# Reading the interface between a minibinder and a RinA family regulator

The target is a RinA family phage transcriptional regulator from Clostridium, or possibly one domain of it: MKKDLIKKIEGILYNYKTSLVEINNLKIDLEMMKEEYRGITSINYGEKSSPTNKFNSSVENEVIKREEMIVQLENNIRYKDAMYRKVTNSFDILDEREYRFIKEFYFEKCSYMRVSEIMNMSYSYVYDYKMAVLNKISPLIFTSNLP

The starting design is a 94-residue minibinder: SDEIKFLIKVLEEMIEREPVDDEELKKLLKEVLEKLKEKKDDASFEEVLELVDDLAEERGFPQEEVDRIMDFLIEAAKDGDGDFLEEFFEELEQ

In silico complex, binder last:
Amino acid sequence: MKKDLIKKIEGILYNYKTSLVEINNLKIDLEMMKEEYRGITSINYGEKSSPTNKFNSSVENEVIKREEMIVQLENNIRYKDAMYRKVTNSFDILDEREYRFIKEFYFEKCSYMRVSEIMNMSYSYVYDYKMAVLNKISPLIFTSNLP
Amino acid sequence: SDEIKFLIKVLEEMIEREPVDDEELKKLLKEVLEKLKEKKDDASFEEVLELVDDLAEERGFPQEEVDRIMDFLIEAAKDGDGDFLEEFFEELEQ
């Protein structure tokens, strides 16, 4: 496995727990943006009777900007959620010891020393075990050209 | 032992090469090197790795960075020659 790919998957694993929290919070942000958007569009439909009004043009620009922000946020959430779910699915092929390693090393961010102690491995064996686990799940996570 | 002498050489090369931009990392490696020289024949490879782990924690290095250092040291020890080091430093210079 190439070093670039190793670094990429390790970054994803280190951030796995945090990314779930982030996704959930982004969904809350999206809900708030959609509520504000409905409020703005509801007011605009009731007030659009003037034939020449610069205020109306300024409001329409604001609506367009908010629509773009909503779409961008939706796409960001969709991308992050898809990656999270692919990683979660890849854990299904791991046995209990392999999953425990992922949990201790990446989720709990235990040091090499701590993992060596709790899993009864030398430092060199921790490294080899890590690489074997990463090689197992990497092709299941990176199934397409998408990031 | 021969492992410790090799690791001392590795650390000296890491410190000496300017492509290692992280000044905090350089300080860490220099401190590890100084402590290894004090314990010359009594240190094991595992003790070197423990020292790096402990000092990195004291300095507040992110665990991801510590793990990269540990990966590098373990790979260097497994390879046991200069080709790995040369390739590593060439990549950093990019």

The site is largely helical. The target offers aromatic and nonpolar surfaces at Tyr14, Phe105, Tyr112, Met113, Tyr123 and Tyr127, alongside charges at Glu10, Lys109, Asp128 and Lys130. The binder meets them with helices 3 and 4. All structures and binding effects here are computed estimates that await experimental confirmation.

## Trial 1: Leu49Phe + Asp67Ser

The binder's Leu49, on helix 3, rests against target Tyr123. Its Asp67, on helix 4, hydrogen-bonds to target Tyr14 and touches target Phe105 and Tyr112. Do these mutations send binding up, down, or leave it flat?

Prediction: Up, and this becomes the running best.

Phe49 stays on target Tyr123, while Ser67 keeps only target Phe105. Binder Asp53 gains contact with target Met113 and a hydrogen bond to target Tyr123, and binder Glu75 pairs with target Lys3. Aromatic packing or a smaller, uncharged residue at 67 may help; their effects cannot be separated.

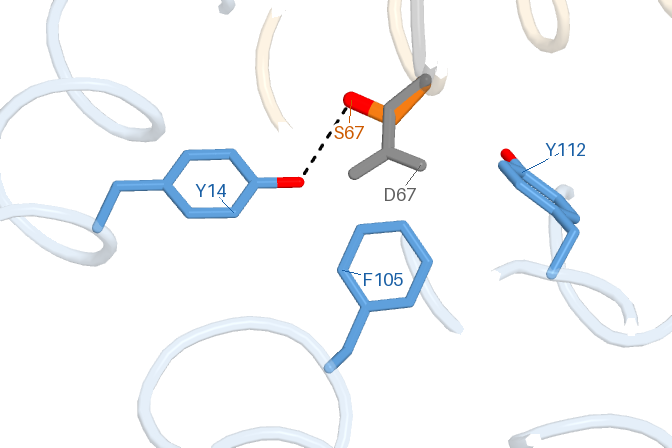
Asp67Ser beside target Tyr14, Phe105 and Tyr112, with the old side chain gray, the new one orange and target residues blue. Here and below, any dashes link polar atoms that lie close in one sampled model; a bond that most other predictions lack is treated as absent in the text.

## Trial 2: Lys78Arg + Glu91Phe

Lys78, on helix 4, forms a salt bridge with target Asp128; Glu91, on helix 5, touches target Lys3. Is this version a better binder than the running best?

Prediction: No, it is far poorer, and is dropped.

The variant cannot be placed reliably on the target, so contacts offer no explanation. Arginine keeps the charge, but its broader tip may fit less well.

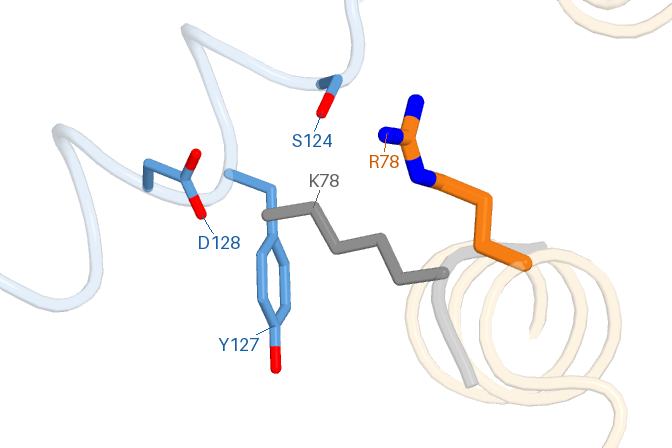
Lys78Arg, laid onto the earlier design's pose, near target Ser124, Tyr127 and Asp128.

## Trial 3: Glu50Gln + Ile74Thr

Glu50, on helix 3, lies against target Tyr123. Ile74, on helix 4, nestles among target Tyr112, Tyr123 and Tyr127. If we can afford only variants that improve binding, does this one qualify?

Prediction: It does not; binding falls sharply.

Gln50 shifts to target Met113, and Thr74 retains only target Tyr127. Binder Asp53 loses its recent gains. Small, polar threonine probably fills the space between the rings poorly, though Gln50 may contribute.

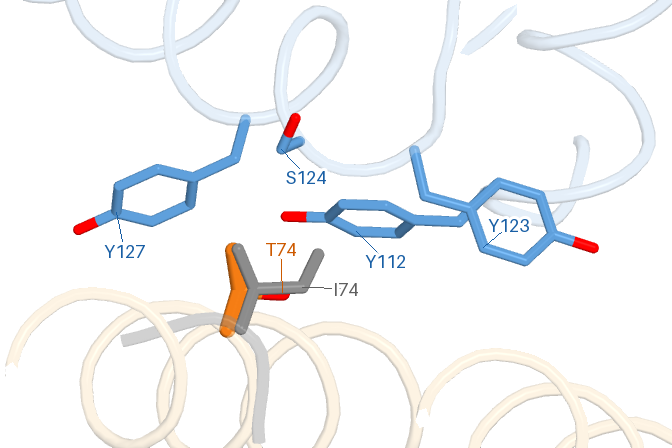
Ile74Thr with target Tyr112, Tyr123, Ser124 and Tyr127.

## Trial 4: Glu50Lys + Met70Ile + Asp83Lys

Glu50 touches target Tyr123, and Met70, on helix 4, contacts target Tyr112 and Tyr123. Asp83, on helix 5, has no lasting contact. Does the modelled complex tighten or loosen?

Prediction: Neither; it is about the same, and the running best stands.

Ile70 keeps both tyrosines, Lys50 only grazes target Met113 and Tyr123, and Lys83 remains unengaged. Binder Glu46 gains target Ser122, while binder Glu75 loses its salt bridge. Gains and losses may cancel.

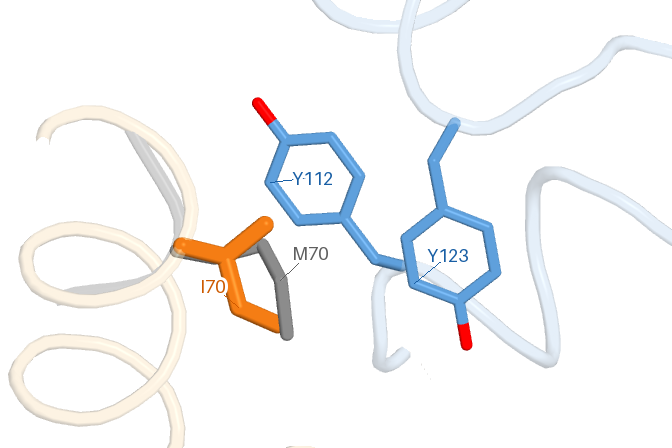
Met70Ile with target Tyr112 and Tyr123.

## Trial 5: Ser67Arg + Glu75Phe

On helix 4, Ser67 touches target Phe105, while Glu75 pairs with target Lys3 and hydrogen-bonds to target Tyr127, lying against it. Is binding preserved, improved or reduced?

Prediction: Reduced, so neither mutation is kept.

Arg67 hydrogen-bonds to the backbone of target Phe105 and Cys110. Phe75 still touches target Tyr127 but cannot make glutamate's polar interactions, and binder Gln63 leaves target Lys109. These losses plausibly outweigh the new bonds.

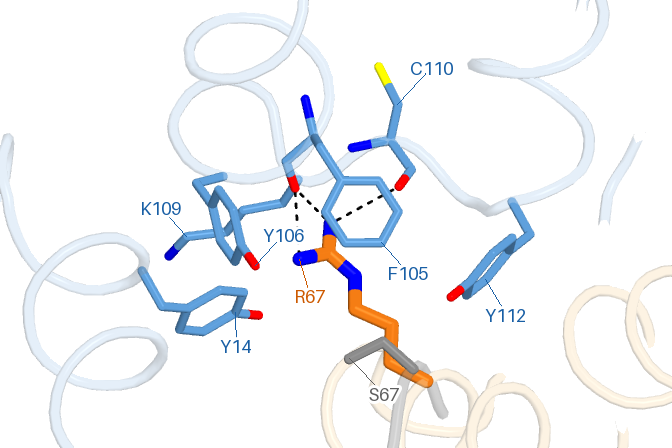
Ser67Arg with target residues including Tyr14, Phe105, Lys109 and Cys110.

## Trial 6: Phe6Arg + Glu24Lys + Glu91Phe

Phe6 and Glu24, on helices 1 and 2, have no consistent target partner; Glu91 touches target Lys3. Is binding up, down or flat?

Prediction: Down; the running best holds.

Phe91 merely brushes target Lys7, and the other two remain off the interface. Binder Arg68 gains a salt bridge with target Glu10, so the contacts do not clearly explain the decline. Replacing Phe6 with a charge might disturb the binder's own fold.

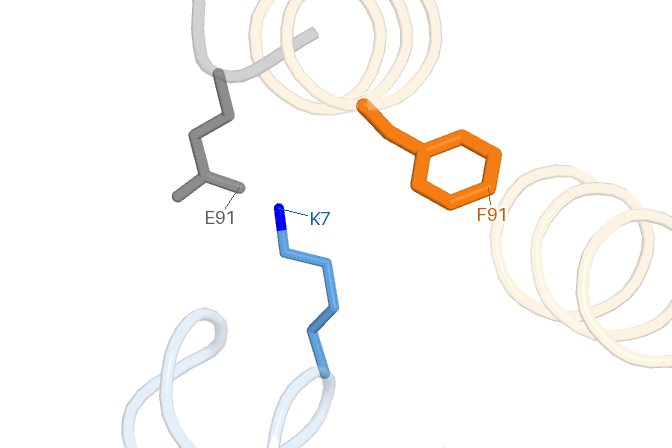
Glu91Phe near target Lys7, with the old binder laid onto the new pose.

## Trial 7: Glu64Phe + Met70Ile

Along helix 4, Glu64 leans on target Tyr14, and Met70 on target Tyr112 and Tyr123. Does this pair make a better binder than the running best?

Prediction: Yes, and both mutations are carried forward.

Each new side chain keeps the same partners. Binder Gln63 gains a hydrogen bond to target Tyr14, although binder Glu75 loses target Lys3. Phenylalanine may suit the tyrosine ring better than a charged group does, and isoleucine is less flexible than methionine. Neither is tested alone.

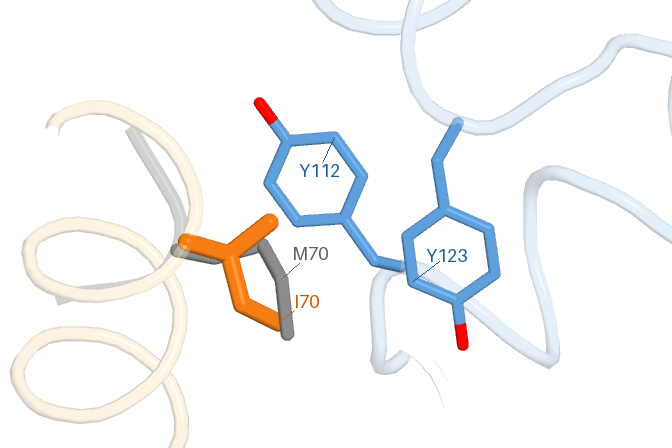
Met70Ile beside target Tyr112 and Tyr123.

## Trial 8: Glu50Lys + Glu91Phe

Glu50 sits against target Tyr123, while Glu91 now only skims target Lys3. On a budget reserved for improved binding, does this variant qualify?

Prediction: It does not; binding goes down.

Lys50 keeps target Tyr123, and Phe91 settles against target Lys7. Elsewhere, binder Gln63 loses its hydrogen bond to target Phe105's backbone, and binder Ser67 loses its hold on target Tyr14 and Phe105. The cost may come from loosening that end of helix 4.

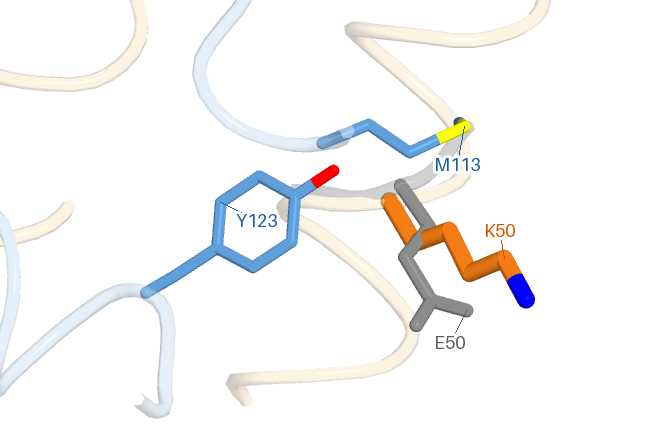
Glu50Lys with target Met113 and Tyr123.

## Trial 9: Ile70Leu + Ile74Leu + Glu87Tyr

Both isoleucines contact target Tyr112 and Tyr123, and Ile74 also reaches target Ser124 and Tyr127. Glu87, on helix 5, has no regular partner. Does the complex tighten or loosen?

Prediction: It loosens greatly, and the variant is discarded.

No dependable bound arrangement emerges. Leucine is as large as isoleucine but branches farther from the backbone, so shape may matter among these tyrosines. A role for Tyr87 cannot be excluded.

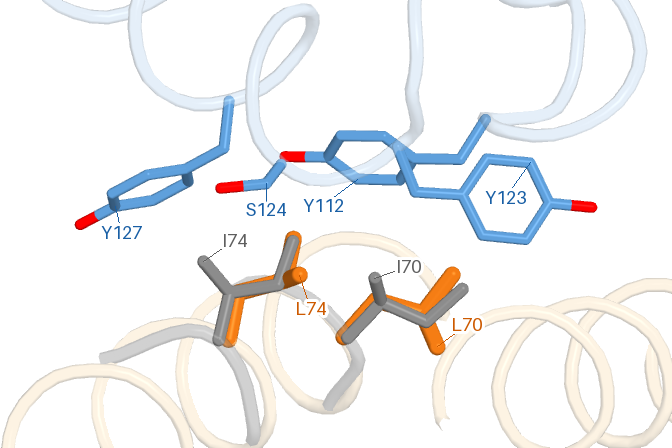
Ile70Leu + Ile74Leu with target Tyr112, Tyr123, Ser124 and Tyr127.

## Trial 10: Phe45Pro + Glu50Arg + Arg68Gly

Phe45, on helix 3, makes no lasting target contact; Glu50 touches target Tyr123; Arg68, on helix 4, grazes target Lys7 and Glu10. Is binding preserved, improved or reduced?

Prediction: Improved, giving a new running best.

Arg50 spans target Met113 and Tyr123, while Pro45 and Gly68 stay clear. Binder Glu46 gains a hydrogen bond to target Ser124, and binder Glu75 regains target Lys3. Arginine's reach and flat tip may cover this patch better than lysine did, although proline or glycine could also adjust how the helices sit.

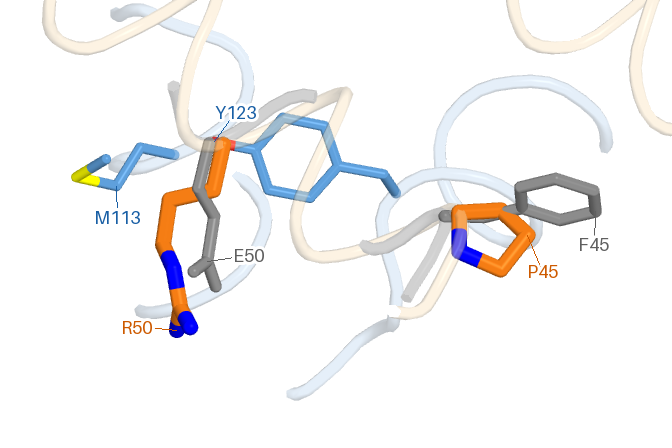
Phe45Pro + Glu50Arg with target Met113 and Tyr123.

## Trial 11: Asp53Glu + Gln63Met + Lys78His

Asp53, on helix 3, hydrogen-bonds to target Tyr123 and the backbone of target Met113. Gln63, on helix 4, bonds to target Tyr14 and the backbone of target Phe105 and Cys110. Lys78 pairs with target Asp128. Up, down or flat?

Prediction: Binding is far down, and nothing is kept.

Glu53 retains its hydrogen bonds, but Met63 only rests on target Lys109 and Ser111, and His78 loses the salt bridge. Binder Glu46 also loses its bonds to target Tyr123 and Ser124. Losing polar anchors across the site is the likely cause.

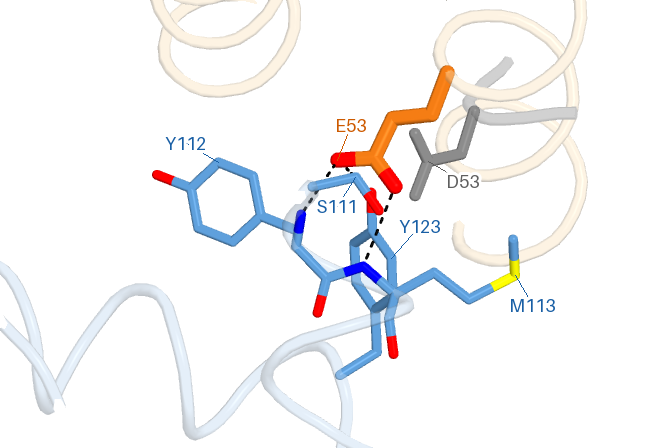
Asp53Glu with target Ser111, Tyr112, Met113 and Tyr123.

## Trial 12: Asp2Pro + Ala43Met

Neither Asp2, on helix 1, nor Ala43, in a loop, steadily engages the target. Does this version bind better than the running best?

Prediction: No, they are on par, so the running best remains.

The new residues also stay off the target, which probably explains the tie.

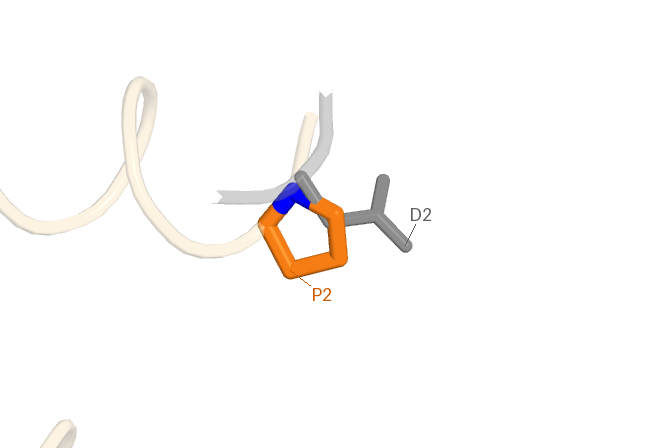
Asp2Pro, with no target residue close enough to draw.

## Trial 13: Lys27Glu + Glu91Phe

Lys27, on helix 2, has no persistent target contact, and by now neither does Glu91. If only stronger binding earns a place, does this pair qualify?

Prediction: It does not; binding is flat.

Glu27 stays unengaged. Phe91 meets target Lys3, Asp4 and Lys7, but binder Glu46 loses its hydrogen bonds to target Ser124. One change may offset the other.

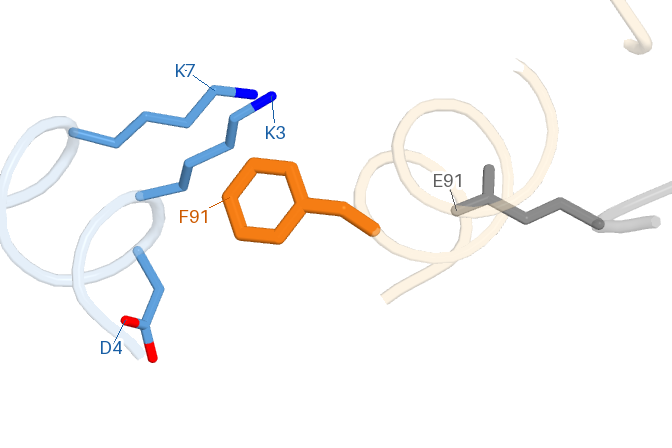
Glu91Phe near target Lys3, Asp4 and Lys7, with the old binder laid onto the new pose.

## Trial 14: Arg50Pro + Lys78Phe

Arg50 covers target Met113 and Tyr123, and Lys78 bridges to target Asp128. Do the mutations tighten or loosen the modelled complex?

Prediction: They loosen it, and are set aside.

Pro50 keeps only target Tyr123, and Phe78 finds no partner. Binder Glu46 loses target Tyr123, which now hydrogen-bonds to binder Phe49's backbone. Proline may distort helix 3, adding to the cost of the missing salt bridge.

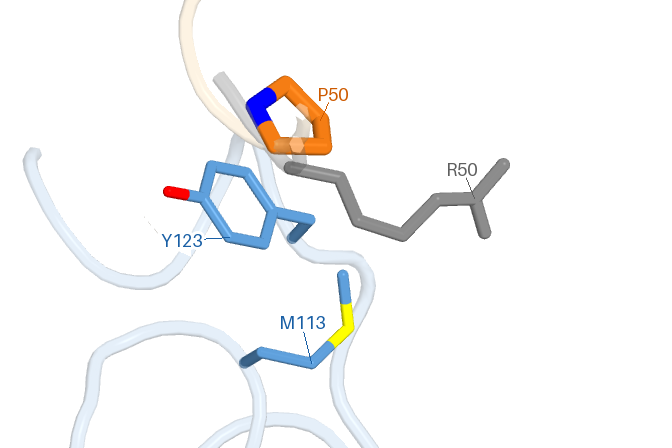
Arg50Pro with target Met113 and Tyr123.

## Trial 15: Asp71Asn + Glu75Ser

Asp71, on helix 4, pairs with target Lys130 and hydrogen-bonds to target Tyr112, but sits near the like charge of target Glu10. Glu75 engages target Lys3 and Tyr127. Is binding preserved, improved or reduced?

Prediction: Greatly reduced; the running best is unchanged.

The variant's placement is too uncertain to read contacts from. Removing both salt bridges probably costs more than any relief from repulsion.

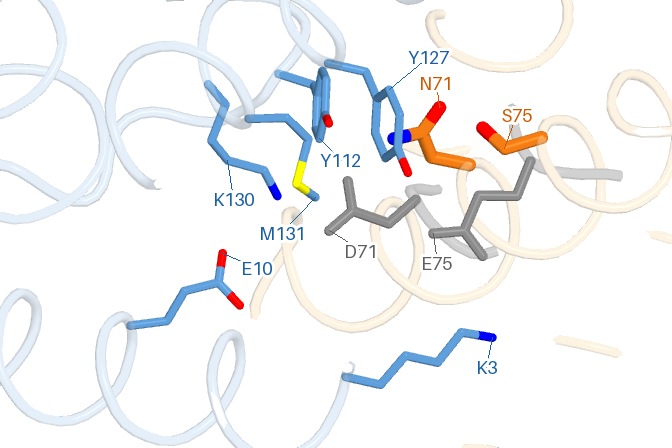
Asp71Asn + Glu75Ser, laid onto the earlier design's pose, near target Lys3, Glu10, Tyr112, Tyr127 and Lys130.

## The design and its interface

The overall best comes from trial 10 and is predicted to bind far better than the start, with a confidently modelled interface. It carries Phe45Pro + Leu49Phe + Glu50Arg + Glu64Phe + Asp67Ser + Arg68Gly + Met70Ile.

Its sequence is: SDEIKFLIKVLEEMIEREPVDDEELKKLLKEVLEKLKEKKDDASPEEVFRLVDDLAEERGFPQFEVSGIIDFLIEAAKDGDGDFLEEFFEELEQ

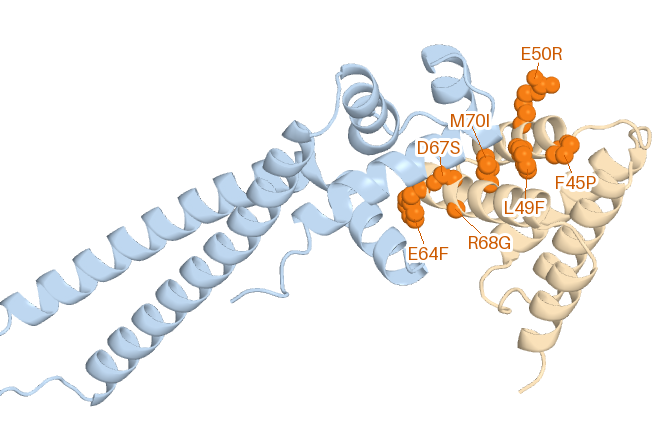
The whole final complex, with the target pale blue, the binder pale orange and side chains that differ from the start as orange spheres.

What does this target want? The predictions favor nonpolar binder side chains fitted to its tyrosines: Phe49 on target Tyr123, Phe64 on target Tyr14, and Ile70 and Ile74 against target Tyr112 and Tyr123. The favored combination also has a long Arg50 reaching target Met113 and a small, polar Ser67 beside target Phe105.

Around that center, they favor hydrogen bonding from binder Glu46, Asp53 and Gln63, plus complementary charges: binder Asp71, Glu75 and Lys78 facing target Lys130, Lys3 and Asp128, respectively.

They argue against shrinking or reshaping the isoleucine pair, removing those charges, replacing Lys78 even with arginine, making position 63 nonpolar, or putting proline at 50. No variant carrying Phe91 improves predicted binding. Because every trial combines mutations, each single-position preference remains an inference.